Scientist: An exposed aspartate stands out on the helical face of our target, a lysozyme inhibitor LprI-like N-terminal domain-containing protein from Enterobacterales. The binder is an antibody Fv, numbered sequentially along each chain.

The target sequence is: MKKILIICLFSFAVSAREECNTITSSDQAHLCSFQKKDEISARLNKEYHLYINEIKKSYSSDVKLGNKLLDKVHLAQSEWMAYMNASCDIYAFQIEENSKSHTLAINHCVSEMSEKRIKEIAKMIENI

The starting antibody is: VH: EVQLVESGGGLVQPGGSLRLSCAASGFTFSIYGMNWVRQAPGKGLEWVGQISIKRNSYTTHYAESVKGRFTISRDDSKNSLYLQMNSLKTEDTAVYYCARELPWPSGIDDYWGQGTTVTVSS VL: DIVMTQTPLSLSVTPGQPASISCKSSQSLLNFFPQNQLNWVLQKPGQSPQRLIYEASYRDSGVPDRFSGSGSGTDFTLKISRVEAEDVGVYYCMQSKNLFTFGQGTKLEIK

A model of the two together, with the target as the first chain:
Amino acid sequence: MKKILIICLFSFAVSAREECNTITSSDQAHLCSFQKKDEISARLNKEYHLYINEIKKSYSSDVKLGNKLLDKVHLAQSEWMAYMNASCDIYAFQIEENSKSHTLAINHCVSEMSEKRIKEIAKMIENI
Amino acid sequence: EVQLVESGGGLVQPGGSLRLSCAASGFTFSIYGMNWVRQAPGKGLEWVGQISIKRNSYTTHYAESVKGRFTISRDDSKNSLYLQMNSLKTEDTAVYYCARELPWPSGIDDYWGQGTTVTVSS
Amino acid sequence: DIVMTQTPLSLSVTPGQPASISCKSSQSLLNFFPQNQLNWVLQKPGQSPQRLIYEASYRDSGVPDRFSGSGSGTDFTLKISRVEAEDVGVYYCMQSKNLFTFGQGTKLEIK
């Protein structure tokens, strides 16, 4: 326990991360759902760009074929994003849209689907 | 290789019309959004407008400076993007570039055409 | 509309020295995920524009690692650790959060 760390959390809310190892309130659960979603979404974004870059490297001697694969990869990610958004709307359907519970459900759904997508992309990278 | 080639630029009088084309090759044109960007002589880059893909009903958006005068269209069967420019003004004088738009992450990617010059002068 | 403001508008740099360009937006460029929808574009003399950096900090393929982008939300910086003669041109930041808007550009010259 550090008084300075607690003060920094409250003084610099934008730059300070919420402590999420033990959740004791609904407000904390709500904030932590964003932190988890942000962390997983950042990992997904990194993995996707790694896949794009690995394709460019692997097809450097046949750029035309590499571009055909990149077209398919761009399309697949765009379709996955649309699928995720629609799926999370279904997941949160019965929860009132202007509530913290609805946001928490959306963030949970996005986090779960993004985690699975990271694993799918990692496997695609291995199979280049 | 990805290529974008603009054409149709020229000299036109104020109030006139001109239609620009952008021919695409080396990629699957129909799955990418497309943009027009212009650059007046000695000036910076200015976004003109965009057109989405068929899945998004070819929705278009325009910069306020051209709204109501310019129309963006595309023909996916010809791998072509178009800019119809009506009621041209001298401030529309610029090099016009077409550029490909990535769906994820959203943004104009690293493939730009060479540009075509439009001069609006009396 | 999102307004993009670059500083400085002109730089003259001795070869081998660093350069830094600031870009500020009138609104946060973070989306839901969160991704900074900020890009850096270079136009070399007589050439078409080319993207250098996307999502504030990711270099495009083939961009030298002496180029780095940083920042989040409304404040962004492009740095060149050691300027070379080939780096001359005009650098633009561009937001891609709500349509597209360019900054005014920063002309980089060699002393």
């Amino acid at each position: 326990m550090k008084k300075i760390l607690i003060i920094c959390l409250f003084s610099f809310a934008v730059s300070a991360r919420e402590e999420c190892n033990t959740i004791t309130s609904s407000d904390q659960a709500h904030l932590c759902s964003f932190q988890k979603k942000d962390e997983i979404s950042a990992r997904l974004n990194k993995e996707y760009h790694l896949y794009i870059n690995e394709i460019k490297k692997s097809y450097s001697s046949d750029v035309k074929l590499g571009n055909k694969l990149l077209d398919k990869v761009h399309l697949a990610q765009s379709e996955w994003m649309a699928y995720m958004n629609a799926s999370c709307d279904i997941y949160a359907f019965q929860i009132e849209e202007n509530s913290k519970s609805h946001t928490l459900a959306i963030n949970h759904c996005v986090s779960e689907m993004s985690e699975k997508r990271i694993k799918e992309i990692a496997k695609m990278i291995e199979n280049i | 290789e990805v290529q974008l080639v603009e054409s149709g630029g020229g000299l036109v009088q104020p109030g006139g019309s001109l239609r620009l084309s952008c021919a695409a090759s080396g990629f699957t044109f129909s799955i990418y959004g497309m943009n027009w960007v212009r650059q007046a002589p000695g000036k910076g880059l200015e976004w003109v407008g965009q057109i989405s893909i068929k899945r998004n009903s070819y929705t278009t958006h325009y910069a306020e400076s051209v709204k109501g005068r310019f129309t963006i269209s595309r023909d996916d069967s010809k791998n072509s993007l178009y800019l119809q420019m009506n009621s041209l003004k001298t401030e529309d004088t610029a090099v016009y570039y077409c550029a490909r738009e990535l769906p994820w992450p959203s943004g104009i990617d690293d493939y730009w055409g060479q540009g075509t010059t439009v001069t609006v002068s009396s | 509309d999102i307004v993009m403001t670059q500083t400085p508008l002109s730089l003259s740099v001795t070869p081998g020295q660093p350069a830094s360009i600031s870009c500020k937006s009138s609104q946060s460029l973070l989306n839901f995920f969160p991704q900074n929808q900020l890009n850096w574009v270079l136009q070399k003399p007589g050439q078409s524009p080319q993207r250098l950096i996307y999502e504030a900090s990711y270099r495009d393929s083939g961009v030298p690692d002496r180029f780095s982008g940083s920042g989040s939300g409304t404040d962004f910086t492009l740095k060149i650790s050691r300027v070379e003669a080939e780096d001359v041109g005009v650098y633009y930041c561009m937001q891609s959060k709500n349509l597209f808007t360019f900054g005014q550009g920063t002309k980089l010259e060699i002393k």

Colleague: That aspartate is target Asp71, which meets heavy Thr28, Ile31 and Tyr32. All structures here are predicted, and every effect reflects a calculated assessment of the interface rather than a measurement.

Scientist: The first step is light P34A in CDR-L1, where the proline rests against target Asp38. What happens?

Colleague: The prediction is essentially unchanged, so the start remains our baseline, the best design so far. Alanine also rests against Asp38, suggesting that the proline ring is dispensable.

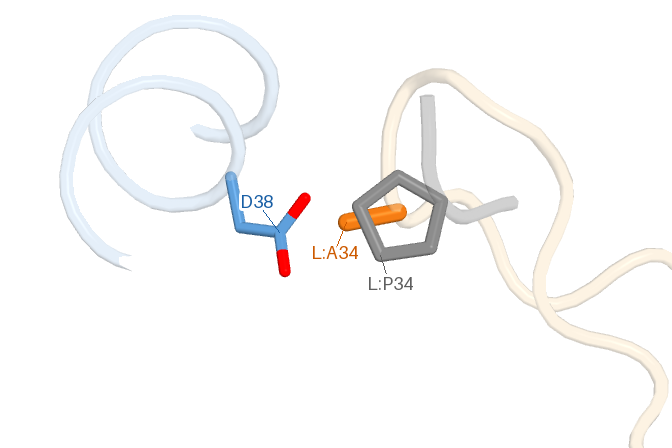
Light P34A beside target Asp38, with the old side chain in gray, the new one in orange and the target in blue. Throughout, dashed lines are the polar contacts of just the one model drawn; a bond that most other predictions lack is treated as absent in the text.

Scientist: Now light P34A comes with heavy P103S and light Y54T. Heavy Pro103 in CDR-H3 touches target His74, while light Tyr54, a framework residue, packs against target His49 and hydrogen-bonds to it.

Colleague: This combination far outperforms the start in silico and becomes the baseline. Heavy Ser103 hydrogen-bonds to target Ser78, light Ala34 stays on Asp38, and light Thr54 only grazes His49. Heavy Tyr32 gains a hydrogen bond to target His74, heavy Trp104 reaches target Leu44, and light Tyr58 reaches target Lys46, although light Glu55 loses its bond to target Asn45. The loops may settle more comfortably, but no single mutation can take the credit.

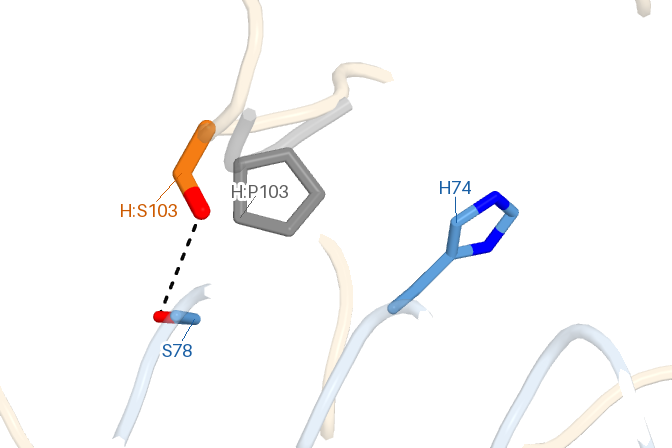
Heavy P103S with target His74 and Ser78.

Scientist: What about light A34E, replacing the alanine that now lies against target Asp38?

Colleague: The calculation strongly disfavors it, and alanine stays. Glutamate still touches Asp38, but brings a negative charge close to another, so repulsion is the likely cause. Proline and alanine are both uncharged.

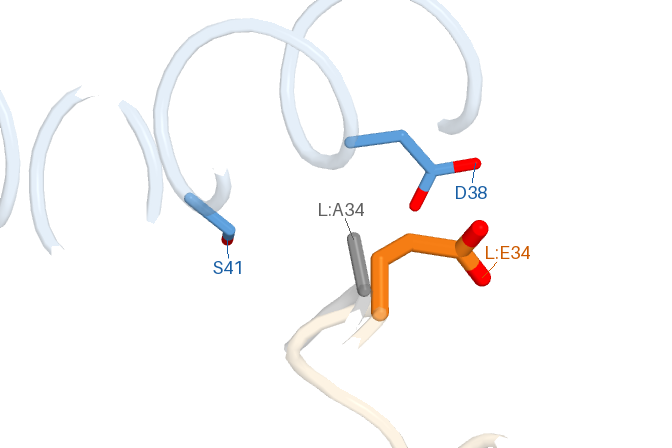
Light A34E with target Asp38 and Ser41.

Scientist: Heavy Trp104 in CDR-H3 sits among target Leu44, Tyr48, Gln77 and Met81. How does W104Y fare?

Colleague: It comes out about level with the baseline and is not kept. Tyrosine loses Leu44, retains the other contacts and adds a hydrogen bond to target Asn45. A smaller aromatic ring seems sufficient for this patch.

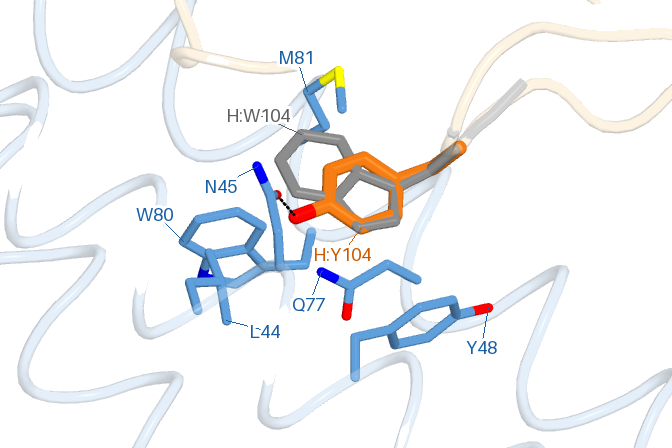
Heavy W104Y with target Leu44, Asn45, Tyr48, Gln77, Trp80 and Met81.

Scientist: Light Q37L changes a CDR-L1 glutamine that has no consistent contact with the target. What is the result?

Colleague: The modelled interface improves, and the mutation joins the baseline. Leucine makes no consistent contact either, so the contacts do not explain the gain. An effect on how the loop is supported is possible, but that is conjecture.

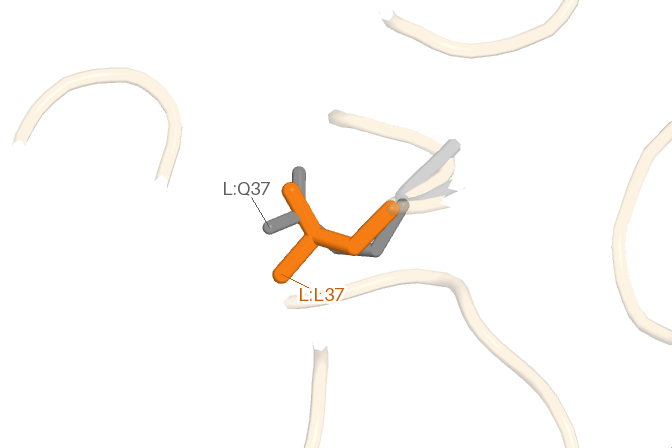
Light Q37L, with no target residue near enough to be drawn.

Scientist: The next step combines heavy Y32D, heavy S103I and light E55R. Tyr32 in CDR-H1 packs against and hydrogen-bonds to target Asp71 and His74. Ser103 bonds to target Ser78, and Glu55 in CDR-L2 bonds to and rests against target His49.

Colleague: It falls far behind in the prediction and is dropped. The antibody cannot be placed reliably, so its new contacts are unknown. An aspartate near target Asp71 could be repelled, and isoleucine cannot make serine's side-chain hydrogen bond, but the effects of the mutations cannot be separated.

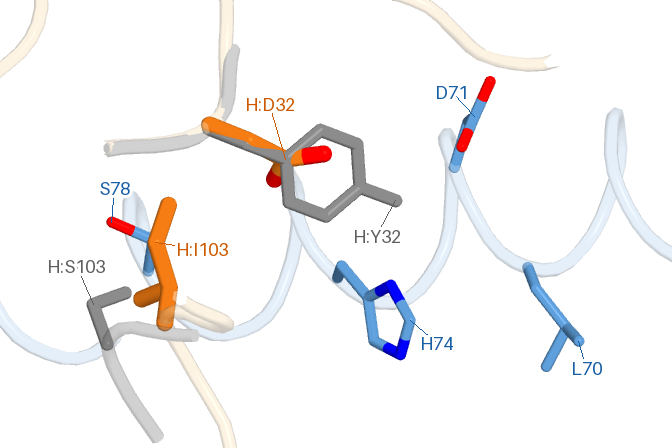
Heavy Y32D and S103I, laid onto the earlier design's pose, with target Leu70, Asp71, His74 and Ser78.

Scientist: And heavy W104F? In this baseline, the tryptophan touches target Leu44, Tyr48, Gln77, Trp80 and Met81.

Colleague: Predicted binding hardly moves, so tryptophan remains. Phenylalanine keeps Tyr48, Gln77 and Met81, while neighboring heavy Pro105 picks up target His49. Together with the tyrosine result, this suggests that an aromatic face is enough, with no special need for an indole or a hydroxyl.

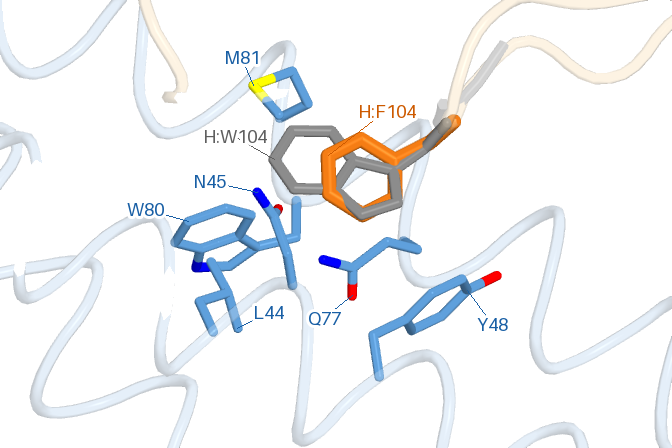
Heavy W104F with target Leu44, Asn45, Tyr48, Gln77, Trp80 and Met81.

Scientist: Heavy Y32R puts a positive charge where tyrosine packs against and bonds to target Asp71 and His74. How does that compare?

Colleague: It is predicted to bind much more weakly, and the baseline stands. Arginine forms a salt bridge with Asp71, as does heavy Arg100, but the pose shifts. Heavy Ser103 now touches His74 and heavy Trp104 touches target Ser78, while heavy Thr28 loses its hydrogen bonds and packing with Asp71. The new charge pairing apparently cannot replace the arrangement it disturbs.

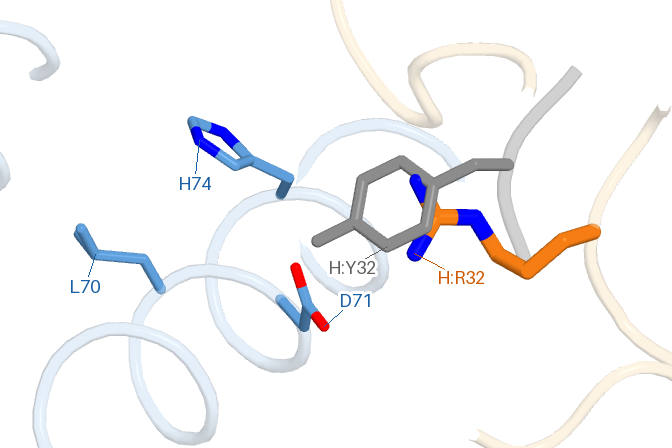
Heavy Y32R with target Leu70, Asp71 and His74.

Scientist: Heavy Glu101 in CDR-H3 has no lasting contact with the target. What does E101L do?

Colleague: It comes out ahead in the prediction and is carried forward. Leucine itself makes no lasting contact, but the loop around it engages differently. Heavy Pro105 meets target Tyr48, heavy Ile108 meets target His74, and heavy Asp109 forms a salt bridge with target Lys56. In exchange, heavy Leu102 loses its packing on His74, heavy Tyr32 its bond to His74, and heavy Ser103 its bond to target Ser78. The benefit is probably indirect, through a reshaped CDR-H3.

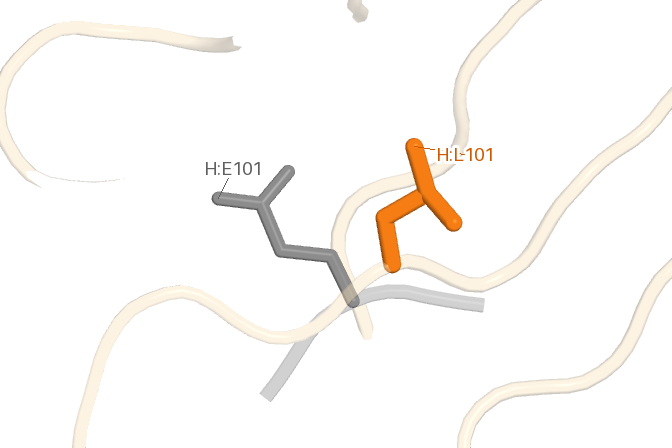
Heavy E101L, with no target residue near enough to be drawn.

Scientist: Heavy Tyr32 now bonds to target Asp71 and lies against both Asp71 and His74. What happens with Y32L?

Colleague: That underperforms in silico and is set aside. Leucine keeps the His74 contact but loses Asp71, which gains a salt bridge with heavy Arg100. Hydrophobic bulk seems to do only part of tyrosine's job.

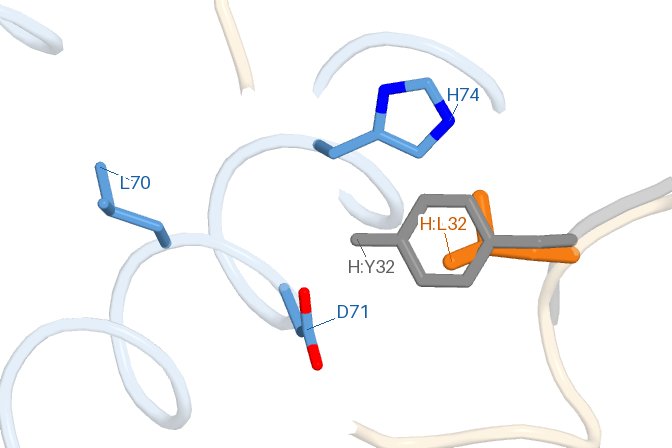
Heavy Y32L with target Leu70, Asp71 and His74.

Scientist: Next door, heavy Ile31 touches target Asp71, His74 and Leu75. How about I31V?

Colleague: The calculation finds little to choose between them, so isoleucine stays. The shorter valine packs only against Leu75, but its backbone hydrogen-bonds to His74, which may offset the lost packing.

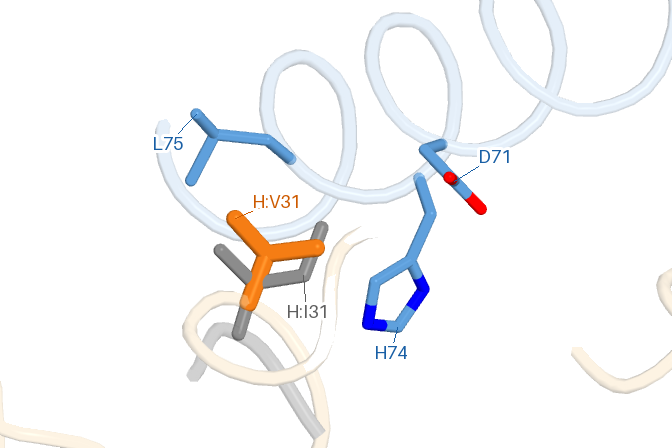
Heavy I31V with target Asp71, His74 and Leu75.

Scientist: Another step joins heavy Y32I, heavy L102F and light Y58K. Tyr32 engages target Asp71 and His74, Leu102 in CDR-H3 just brushes His74, and Tyr58 in CDR-L2 lies against target His49.

Colleague: The modelled interface deteriorates sharply, and none is kept. Heavy Ile32 touches Asp71 without a hydrogen bond, heavy Phe102 packs against His74, and light Lys58 stays on His49. Some contacts appear, including the heavy Arg100 bridge to Asp71, but heavy Thr28 loses a hydrogen bond to Asp71 and light Glu55 loses its packing against His49. Removing Tyr32 plausibly contributes, though the other mutations may too.

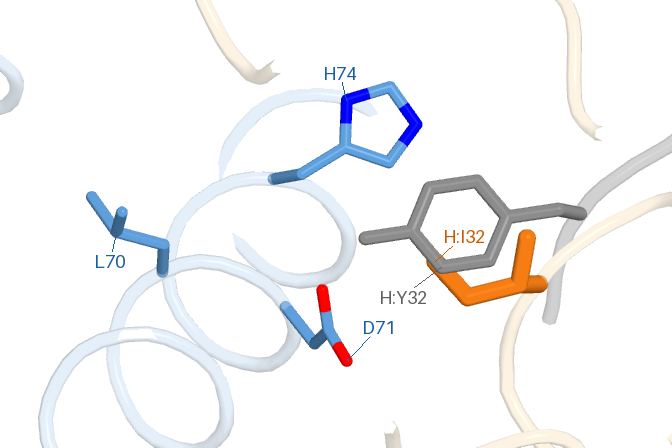
Heavy Y32I with target Leu70, Asp71 and His74.

Scientist: What of heavy Y32G with light Y58T and S61D? The heavy tyrosine contacts target Asp71 and His74, the light one contacts target His49, and Ser61 in CDR-L2 hydrogen-bonds to target Lys56.

Colleague: The set is heavily disfavored by the calculation, leaving the baseline as it is. Neither heavy Gly32 nor light Thr58 holds on to the target. Light Asp61 forms a salt bridge with Lys56, but heavy Asp109 loses its own, so one bridge may simply replace another. Heavy Pro105 gains His74, while light Glu55 stops packing against His49. Losing both aromatic rings probably hurts, although this step isolates neither.

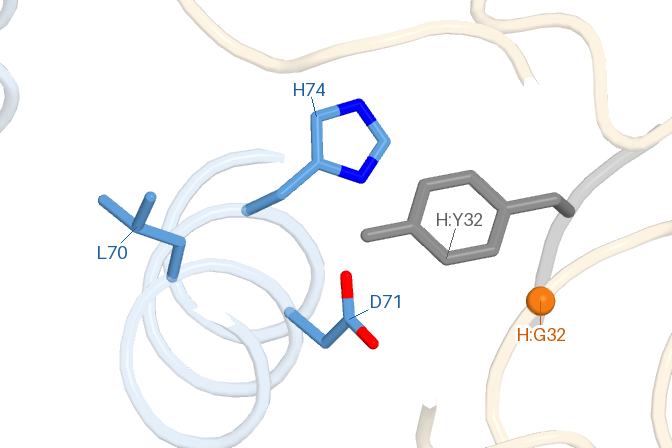
Heavy Y32G with target Leu70, Asp71 and His74.

Scientist: Heavy D109R reverses the charge of the CDR-H3 residue paired with target Lys56. What follows?

Colleague: It is predicted to bind more weakly, so aspartate stays. Arginine makes only glancing contact with Lys56, and light Ser61 loses its hydrogen bond to that lysine too. This fits a preference for an acidic partner beside the target's positive charge.

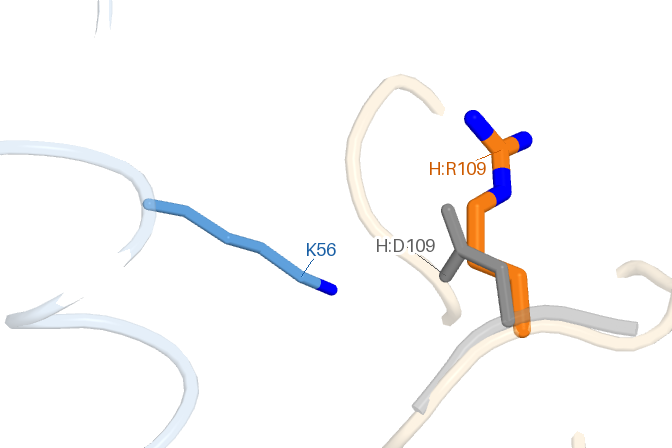
Heavy D109R with target Lys56.

Scientist: Which design is best overall?

Colleague: The one carrying heavy E101L and P103S with light P34A, Q37L and Y54T. It far outperforms the start in silico, and its interface is predicted with confidence.

Its sequence is: VH: EVQLVESGGGLVQPGGSLRLSCAASGFTFSIYGMNWVRQAPGKGLEWVGQISIKRNSYTTHYAESVKGRFTISRDDSKNSLYLQMNSLKTEDTAVYYCARLLSWPSGIDDYWGQGTTVTVSS VL: DIVMTQTPLSLSVTPGQPASISCKSSQSLLNFFAQNLLNWVLQKPGQSPQRLITEASYRDSGVPDRFSGSGSGTDFTLKISRVEAEDVGVYYCMQSKNLFTFGQGTKLEIK

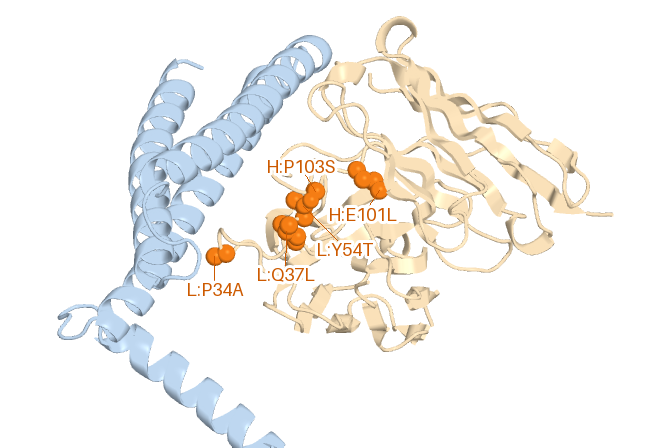
The whole final complex, with the target in pale blue, the binder in pale orange and the side chains that differ from the start as orange spheres.

Scientist: So what does this target want from a binder?

Colleague: Around target Asp71 and His74, the predictions favor hydrogen bonding combined with packing, supplied by heavy Thr28 and Tyr32, with isoleucine or valine at heavy 31. They accept tryptophan, tyrosine or phenylalanine at heavy 104 against target Met81, and favor an acid at heavy 109 for target Lys56. Leucines at heavy 101 and light 37 appear to help indirectly.

The model also places light Phe32 and Phe33 against target Val110, light Gln35 and Glu55 in hydrogen bonds around target Asn45 and His49, and heavy Arg55 opposite target Glu79, though no step tests these alone.

The predictions argue against replacing heavy Tyr32, even to gain a salt bridge, and against like charges facing each other. They favor keeping light 34 small and neutral beside target Asp38, and keeping positive charge away from target Lys56.